# Side-chain replacements in a nanobody modelled against an Auritidibacter DUF732 protein

Target, a DUF732 domain-containing protein from Auritidibacter (possibly a single domain of it): MRLRHLSLITLATGLALTGCSSGGDDALEDSCEQLQGLPEPADEGFIEQAEEIKNNASDEQLRHGIDQVISMAEILEDHRTGDTSDTDAYAEVVELADDDEFVDGMTYLQDHCEVQF

Starting binder, a 126-residue nanobody: QVQLVESGGGLVQAGDSLRLSCAASGRTGFTFLTGWFRQALGKEREFVAVIIRIDGITYYTDSVKGRFTISRDNAKNTVYLQMNSLKPEDTAVYYCARSPRLDLSELPEEGLYDYWGQGTQVTVSS

A model of the two together, with the target as the first chain:
Amino acid sequence: MRLRHLSLITLATGLALTGCSSGGDDALEDSCEQLQGLPEPADEGFIEQAEEIKNNASDEQLRHGIDQVISMAEILEDHRTGDTSDTDAYAEVVELADDDEFVDGMTYLQDHCEVQF
Amino acid sequence: QVQLVESGGGLVQAGDSLRLSCAASGRTGFTFLTGWFRQALGKEREFVAVIIRIDGITYYTDSVKGRFTISRDNAKNTVYLQMNSLKPEDTAVYYCARSPRLDLSELPEEGLYDYWGQGTQVTVSS
Repeated sequence: MRLRHLSLITLATGLALTGCSSGGDDALEDSCEQLQGLPEPADEGFIEQAEEIKNNASDEQLRHGIDQVISMAEILEDHRTGDTSDTDAYAEVVELADDDEFVDGMTYLQDHCEVQF
Repeated sequence: QVQLVESGGGLVQAGDSLRLSCAASGRTGFTFLTGWFRQALGKEREFVAVIIRIDGITYYTDSVKGRFTISRDNAKNTVYLQMNSLKPEDTAVYYCARSPRLDLSELPEEGLYDYWGQGTQVTVSS
């Protein structure tokens, strides 16, 4: 288990205090750096960390994108804990990924945070 | 449109190592699979390896197991193929491919993959 996110989260809080840099979107950039530090959606602890980032984010489209990743991670958590089979979990994720809300959310994260889950 | 760009190919001697990179740029929808295929002169393109994005599970064709490793870096949206103990029969153009579909029975099938790079040449001399 890699726990590098603590350093980034702490530094992001300190860096946010510097204020006016390039374009005034420092809070969004801080949230994006935190997202880039998340483990894989299938890893234990992903959901808790993603929820913390979401709850501290003010950008509505970012929160929506994080919600979509959390939905995917919940399917994978059910599989990891033995509640669903591999085939069932993948089928559920494929069905989620066909949903426009999910595609829009993932596209936003890629376009604005340069992260792909 | 997504663009896949392979790099890291070259001419090496048998027993050497190379690391190929596949960088994605541009806007894509969600993709489940990133894989490597290769095509030797006069042969059909064949599956080499694939990584499933959501859980990191990997699959390899038998001839490369234990020698090649596929991995990815989410922050750079890049997938790597580490090729160790290279043999002359590994000589080929290597292609990166991505798929928005996830079908475990079709992982080696070219038709599963929608997005392809232009390829990078790997030549292994004896």

The site was largely helical. The starting binder's CDR1 lay against target M72, V93, V94, A97, F102 and F117, CDR2 reached target L76, and both CDR2 and CDR3 touched target Y90. Polar contacts included target E40, Q110 and Q116.

All structures and binding outcomes here were computed, and none was measured. Each chain is numbered sequentially, without an antibody numbering scheme, and every replacement was in the binder.

## CDR1 and CDR2 on the hydrophobic face

With R to V at position 27 and F to Y at position 32, predicted binding was diminished relative to the starting design. No reliable pose emerged. Binder R27 had only grazed the target, whereas F32 had rested on target V93, V94 and A97, a nonpolar patch that may accommodate a hydroxyl poorly.

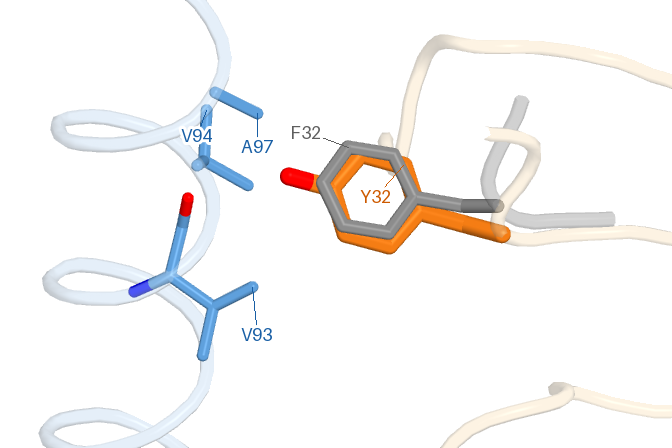
F to Y at position 32 near target V93, V94 and A97, with the old side chain gray, the new one orange and target residues blue. Throughout, dashed lines are the polar contacts of just the one model drawn; only those that persist from model to model count as bonds in the text.

The mutant with F to L at position 30, I to V at position 54 and L to W at position 104 had lower predicted affinity than the running best. Its placement was uncertain. All three original residues had made hydrophobic contacts, binder F30 with target M72, A97, F102 and F117, so no single cause could be assigned.

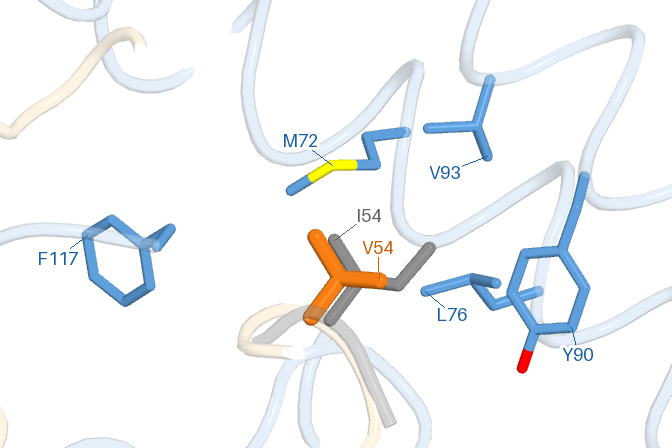
I to V at position 54, with target M72, L76, Y90, V93 and F117.

For F to Y at position 30 with I to T at position 57, the model expected binding to rise, and both were carried forward. Binder Y30 kept target A97, F102 and F117, exchanged M72 for M106, and hydrogen-bonded to the F117 backbone. A ring with a polar tip plausibly suited this spot, although hydrogen bonds from binder G26 and R98 were lost. Position 57 only brushed target Y90, before and after.

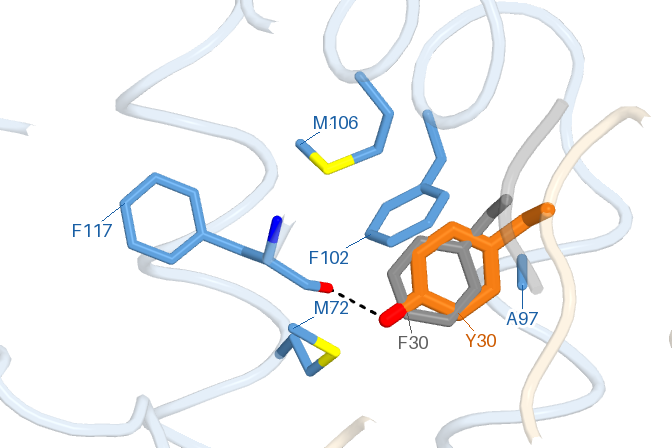
F to Y at position 30, with target M72, A97, F102, M106 and F117.

Against the running best, F to L at position 32, I to V at position 54 and E to R at position 109 gave far stronger predicted binding, and all were retained. Binder L32 still covered target V93, V94 and A97, while V54 kept M72, L76 and V93 but released Y90. Position 109 made no lasting contact. Binder K76 gained a salt bridge to target E40, and R27 and R53 lost packing. The smaller side chains may have seated better, but the contacts did not account for so large a gain.

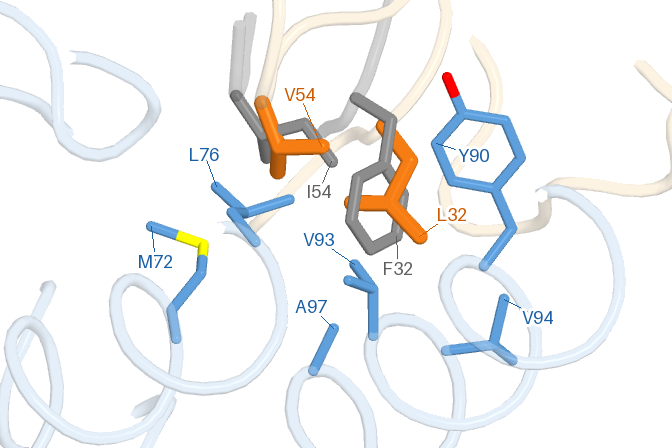
I to V at position 54 and F to L at position 32, with target M72, L76, Y90, V93, V94 and A97.

## Around target Y90, Q116 and F117

When D to G at position 55, T to S at position 57 and E to G at position 106 were introduced, modelled binding weakened greatly. The complex could not be placed reliably. Of the three, only binder D55 had been firmly engaged, packing against and hydrogen-bonding to target Y90, and glycine has no side chain for either role.

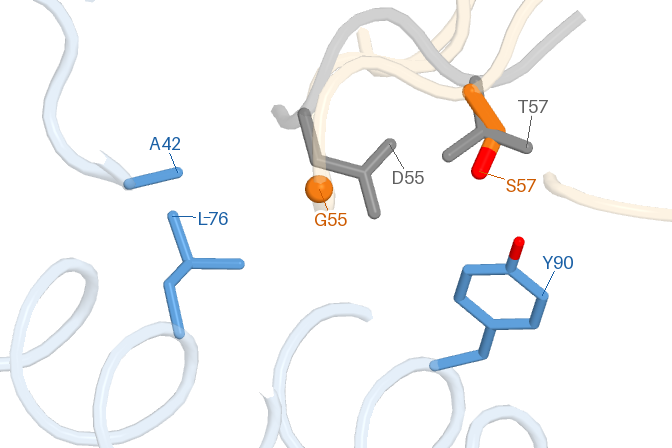
D to G at position 55 and T to S at position 57, with target A42, L76 and Y90.

In the presence of R to M at position 27 and R to W at position 53, predicted binding was diminished. Binder M27 gave up the salt bridge to target D111. W53 lay against target Q116 and F117, which arginine had only skimmed, and hydrogen-bonded to the F117 backbone. However, binder L32 lost target V93, and target E40 exchanged its salt bridge with binder K76 for a hydrogen bond with N74.

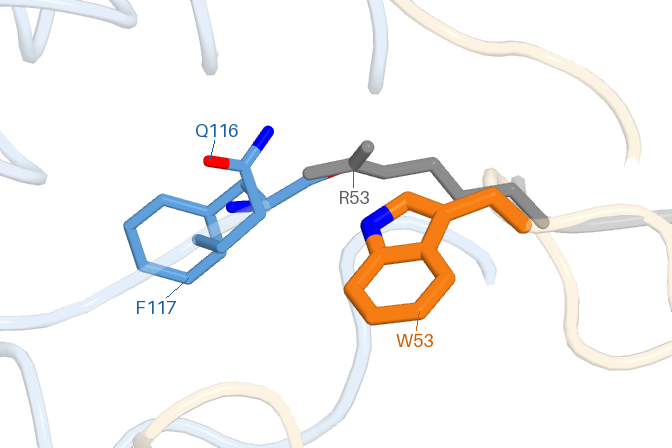
R to W at position 53, beside target Q116 and F117.

The mutant carrying Y to F at position 30, V to I at position 54 and L to V at position 104 had far lower predicted affinity. It yielded no dependable pose. The replacements removed the hydroxyl of binder Y30, added bulk beside target M72, L76 and V93, and shortened a CDR3 residue that had leaned on target Y90.

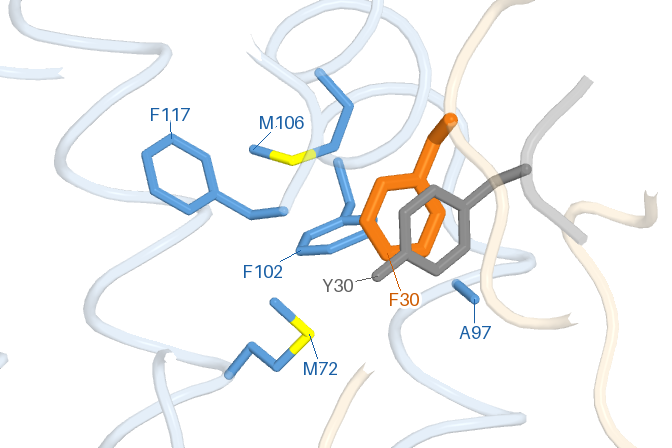
Y to F at position 30, with target M72, A97, F102, M106 and F117.

For R to G at position 53, D to S at position 55 and L to Y at position 102, the model expected a steep fall in binding. Binder S55 kept the hydrogen bond to target Y90 but not the packing, G53 made only glancing contact, and Y102 touched target T87 as well as Y90. The binder shifted, making new contacts through Y30 and V54 but drawing L32 off target V93 and V94. A hydrogen bond at position 55 was apparently not sufficient.

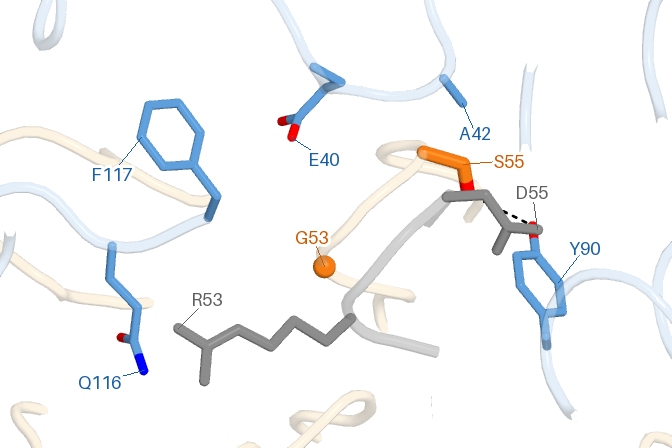
D to S at position 55 and R to G at position 53, with target E40, A42, Y90, Q116 and F117.

Relative to the running best, L to P at position 32, V to T at position 54 and D to T at position 55 gave far weaker predicted binding. No credible pose was found. Proline may have distorted CDR1, while threonine put a hydroxyl where binder V54 had met hydrophobic target residues and removed the carboxylate beside target Y90.

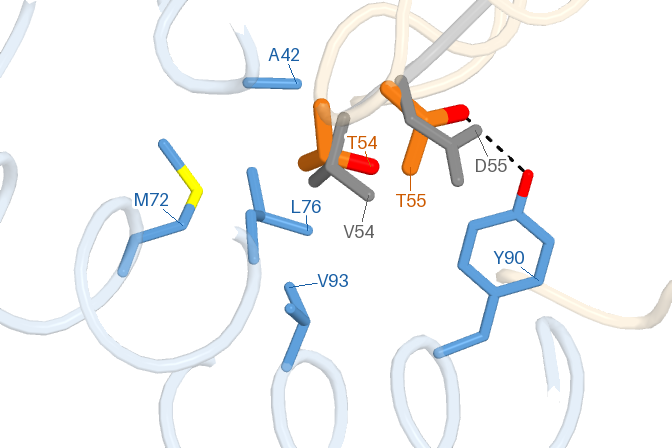
V to T at position 54 and D to T at position 55, with target A42, M72, L76, Y90 and V93.

When R to N at position 53 and T to G at position 57 were introduced, computed binding weakened sharply. Binder N53 remained marginal, G57 lost a faint contact with target Y90, and V54 came off target V93. These small changes explained little, although glycine may have loosened CDR2.

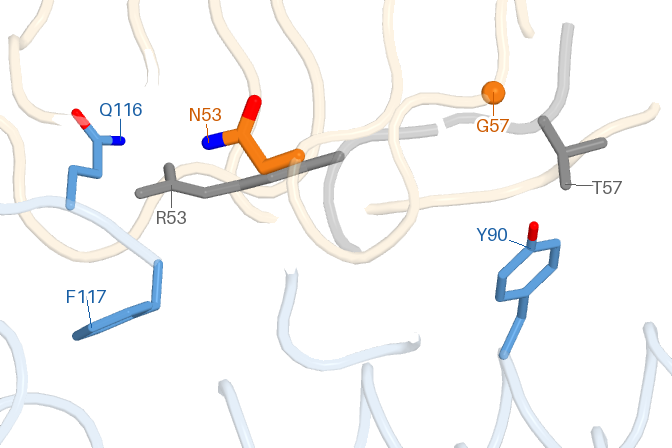
R to N at position 53 and T to G at position 57, with target Y90, Q116 and F117.

With G to L at position 29, R to W at position 53 and T to I at position 57, predicted binding was reduced. Binder W53 again pressed against target Q116 and F117, while position 29 stayed unengaged and position 57 peripheral. Binder T28 and N74 gained hydrogen bonds, and K76 lost its salt bridge. As before, added contacts did not bring a better prediction.

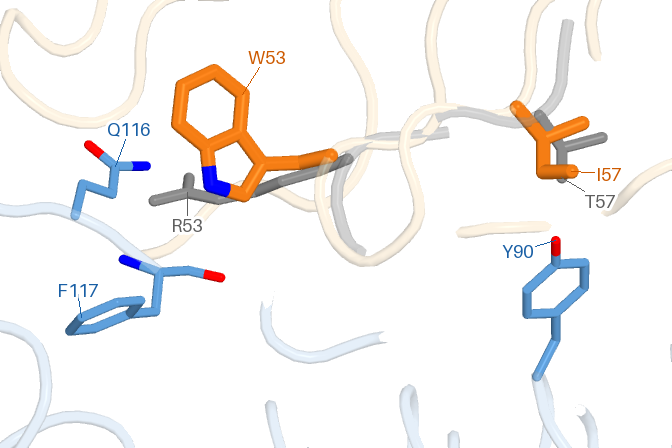
R to W at position 53 and T to I at position 57, with target Y90, Q116 and F117.

## Binder position 30 and the CDR2 loop

The mutant with Y to F at position 30, V to I at position 54 and D to S at position 103 had far lower predicted affinity. Its binding mode was unresolved. Binder D103 had made no sustained contact, so the likelier cause was the pair of reversions shared with the earlier mutant. F30 and I54 had supported a pose in the starting design, suggesting that their effect depended on other residues, perhaps position 32.

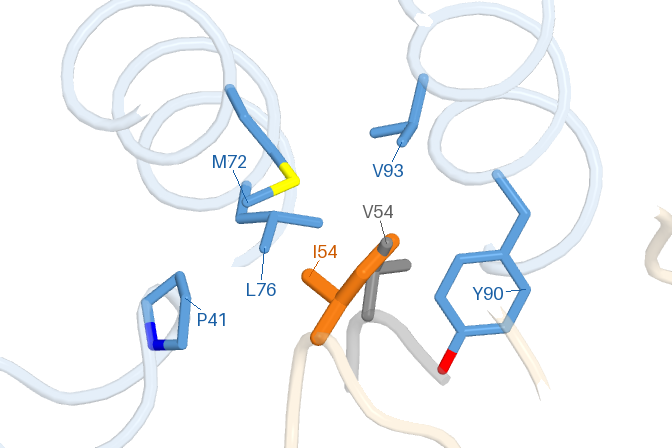
V to I at position 54, with target P41, M72, L76, Y90 and V93.

For Y to H at position 30 with R to A at position 53, the model expected binding to fall substantially. The smaller, more polar binder H30 only grazed target A97 and V103, losing the packing and hydrogen bond of tyrosine, and A53 stayed marginal. The binder moved, its R27 switched from target D111 to D104, and its V54 left target V93.

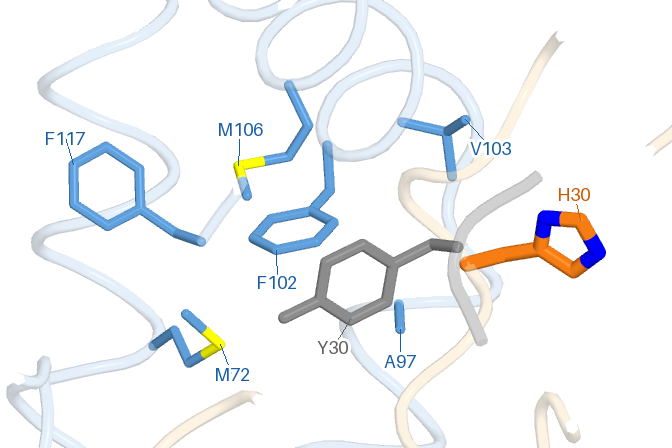
Y to H at position 30, with target M72, A97, F102, V103, M106 and F117.

Compared with the running best, Y to T at position 30 and R to Y at position 53 gave much weaker predicted binding. Binder T30 kept target A97 and F102 but lost M106 and F117, probably for lack of reach. Y53 packed against target Q116 and F117, and the shifted pose added hydrogen bonds elsewhere, yet binder V54 again lost target V93.

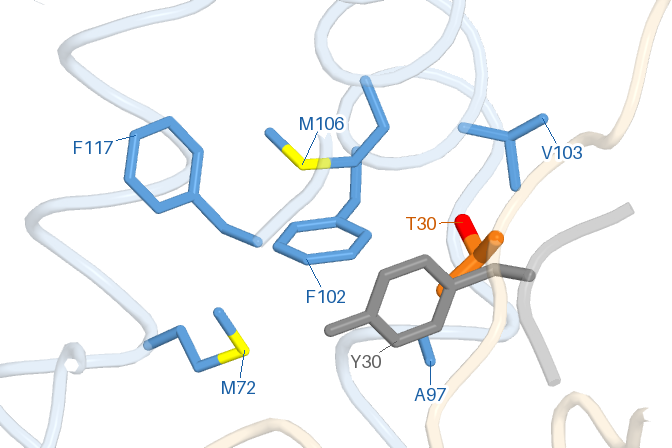
Y to T at position 30, with target M72, A97, F102, V103, M106 and F117.

When R to Q at position 53, D to G at position 55 and L to H at position 104 were introduced, predicted binding weakened greatly. The model settled on no pose. Binder D55 and L104 had both contacted target Y90, so two of its partners were altered at once.

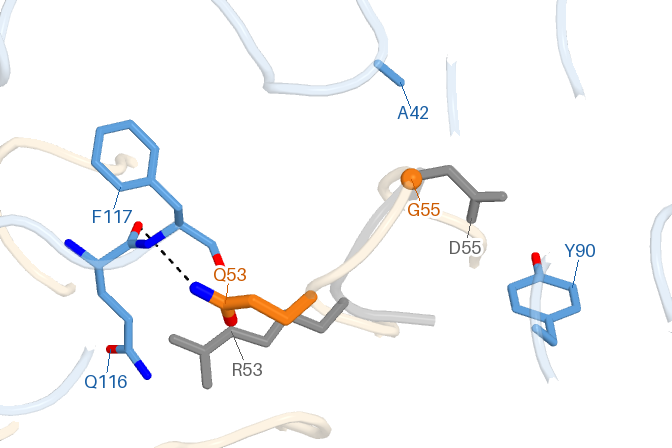
R to Q at position 53 and D to G at position 55, with target A42, Y90, Q116 and F117.

## CDR1 and CDR3

In the presence of R to M at position 27, G to N at position 29 and P to T at position 100, predicted binding was enhanced, and this mutant became the running best. None of the new residues held a steady target contact. The salt bridges from binder R27 and K76 disappeared, while N74 hydrogen-bonded to target E40 and N77 packed against target Q116. The contacts left the gain unexplained, and an effect on loop shape was possible.

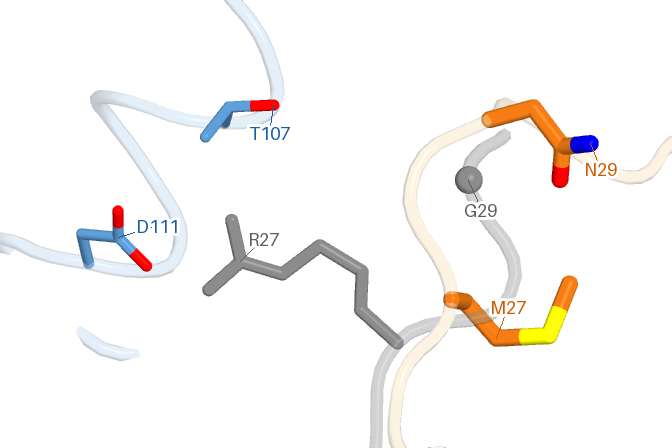
R to M at position 27 and G to N at position 29, with target T107 and D111.

The mutant with L to I at position 32, T to I at position 57 and L to K at position 102 had far lower predicted affinity. No trustworthy pose resulted. Isoleucine branches closer to the backbone than leucine and may have fitted target V93, V94 and A97 poorly, while lysine placed a charge where binder L102 had met target Y90.

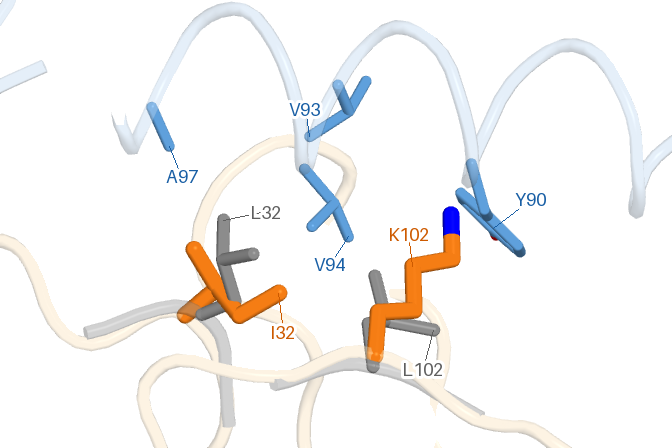
L to I at position 32 and L to K at position 102, laid onto the earlier design's pose, with target Y90, V93, V94 and A97.

## The complete interface

The best design overall was the mutant that added M27, N29 and T100 to the previously retained Y30, L32, V54, T57 and R109. Its interface was modelled with confidence, and its predicted binding was far stronger than at the start.

Final binder: QVQLVESGGGLVQAGDSLRLSCAASGMTNYTLLTGWFRQALGKEREFVAVIIRVDGTTYYTDSVKGRFTISRDNAKNTVYLQMNSLKPEDTAVYYCARSTRLDLSELPREGLYDYWGQGTQVTVSS

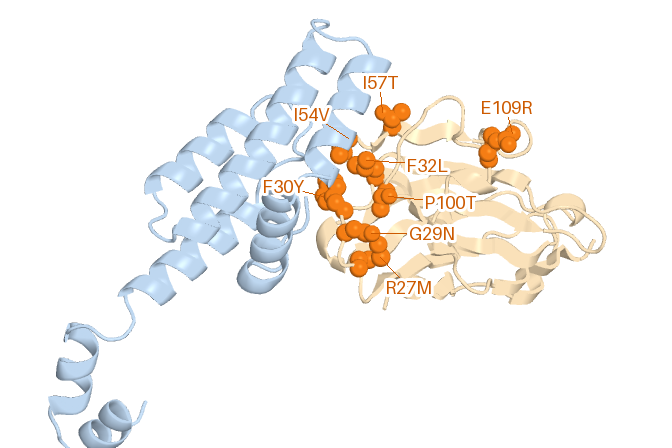
The whole final complex, with the target pale blue, the binder pale orange and side chains that differ from the start as orange spheres.

No replacement was tested alone, so the preferences below are inferences. The predictions favored a hydrophobic core with precisely placed polar groups. At binder position 30, tyrosine covered target M72, A97, F102, M106 and F117 and hydrogen-bonded to the F117 backbone. Modest aliphatic residues suited the adjoining surface: leucine at 32 for target V93, V94 and A97, and valine at 54 for target M72, L76 and V93.

Target Y90 was best served by binder I52, L102 and L104, with D55 supplying both packing and a hydrogen bond. Binder R53 hydrogen-bonded to the target F117 backbone in the final model, and every mutant replacing it fared worse. At the rim, binder N74 and N77 met target E40 and Q116, while the salt bridges to target E40 and D111 appeared dispensable.

The predictions argued against smaller residues at binder position 30, polar or differently shaped residues at 32 and 54, changes to the partners of target Y90, and extra rim contacts gained at the expense of packing on target V93.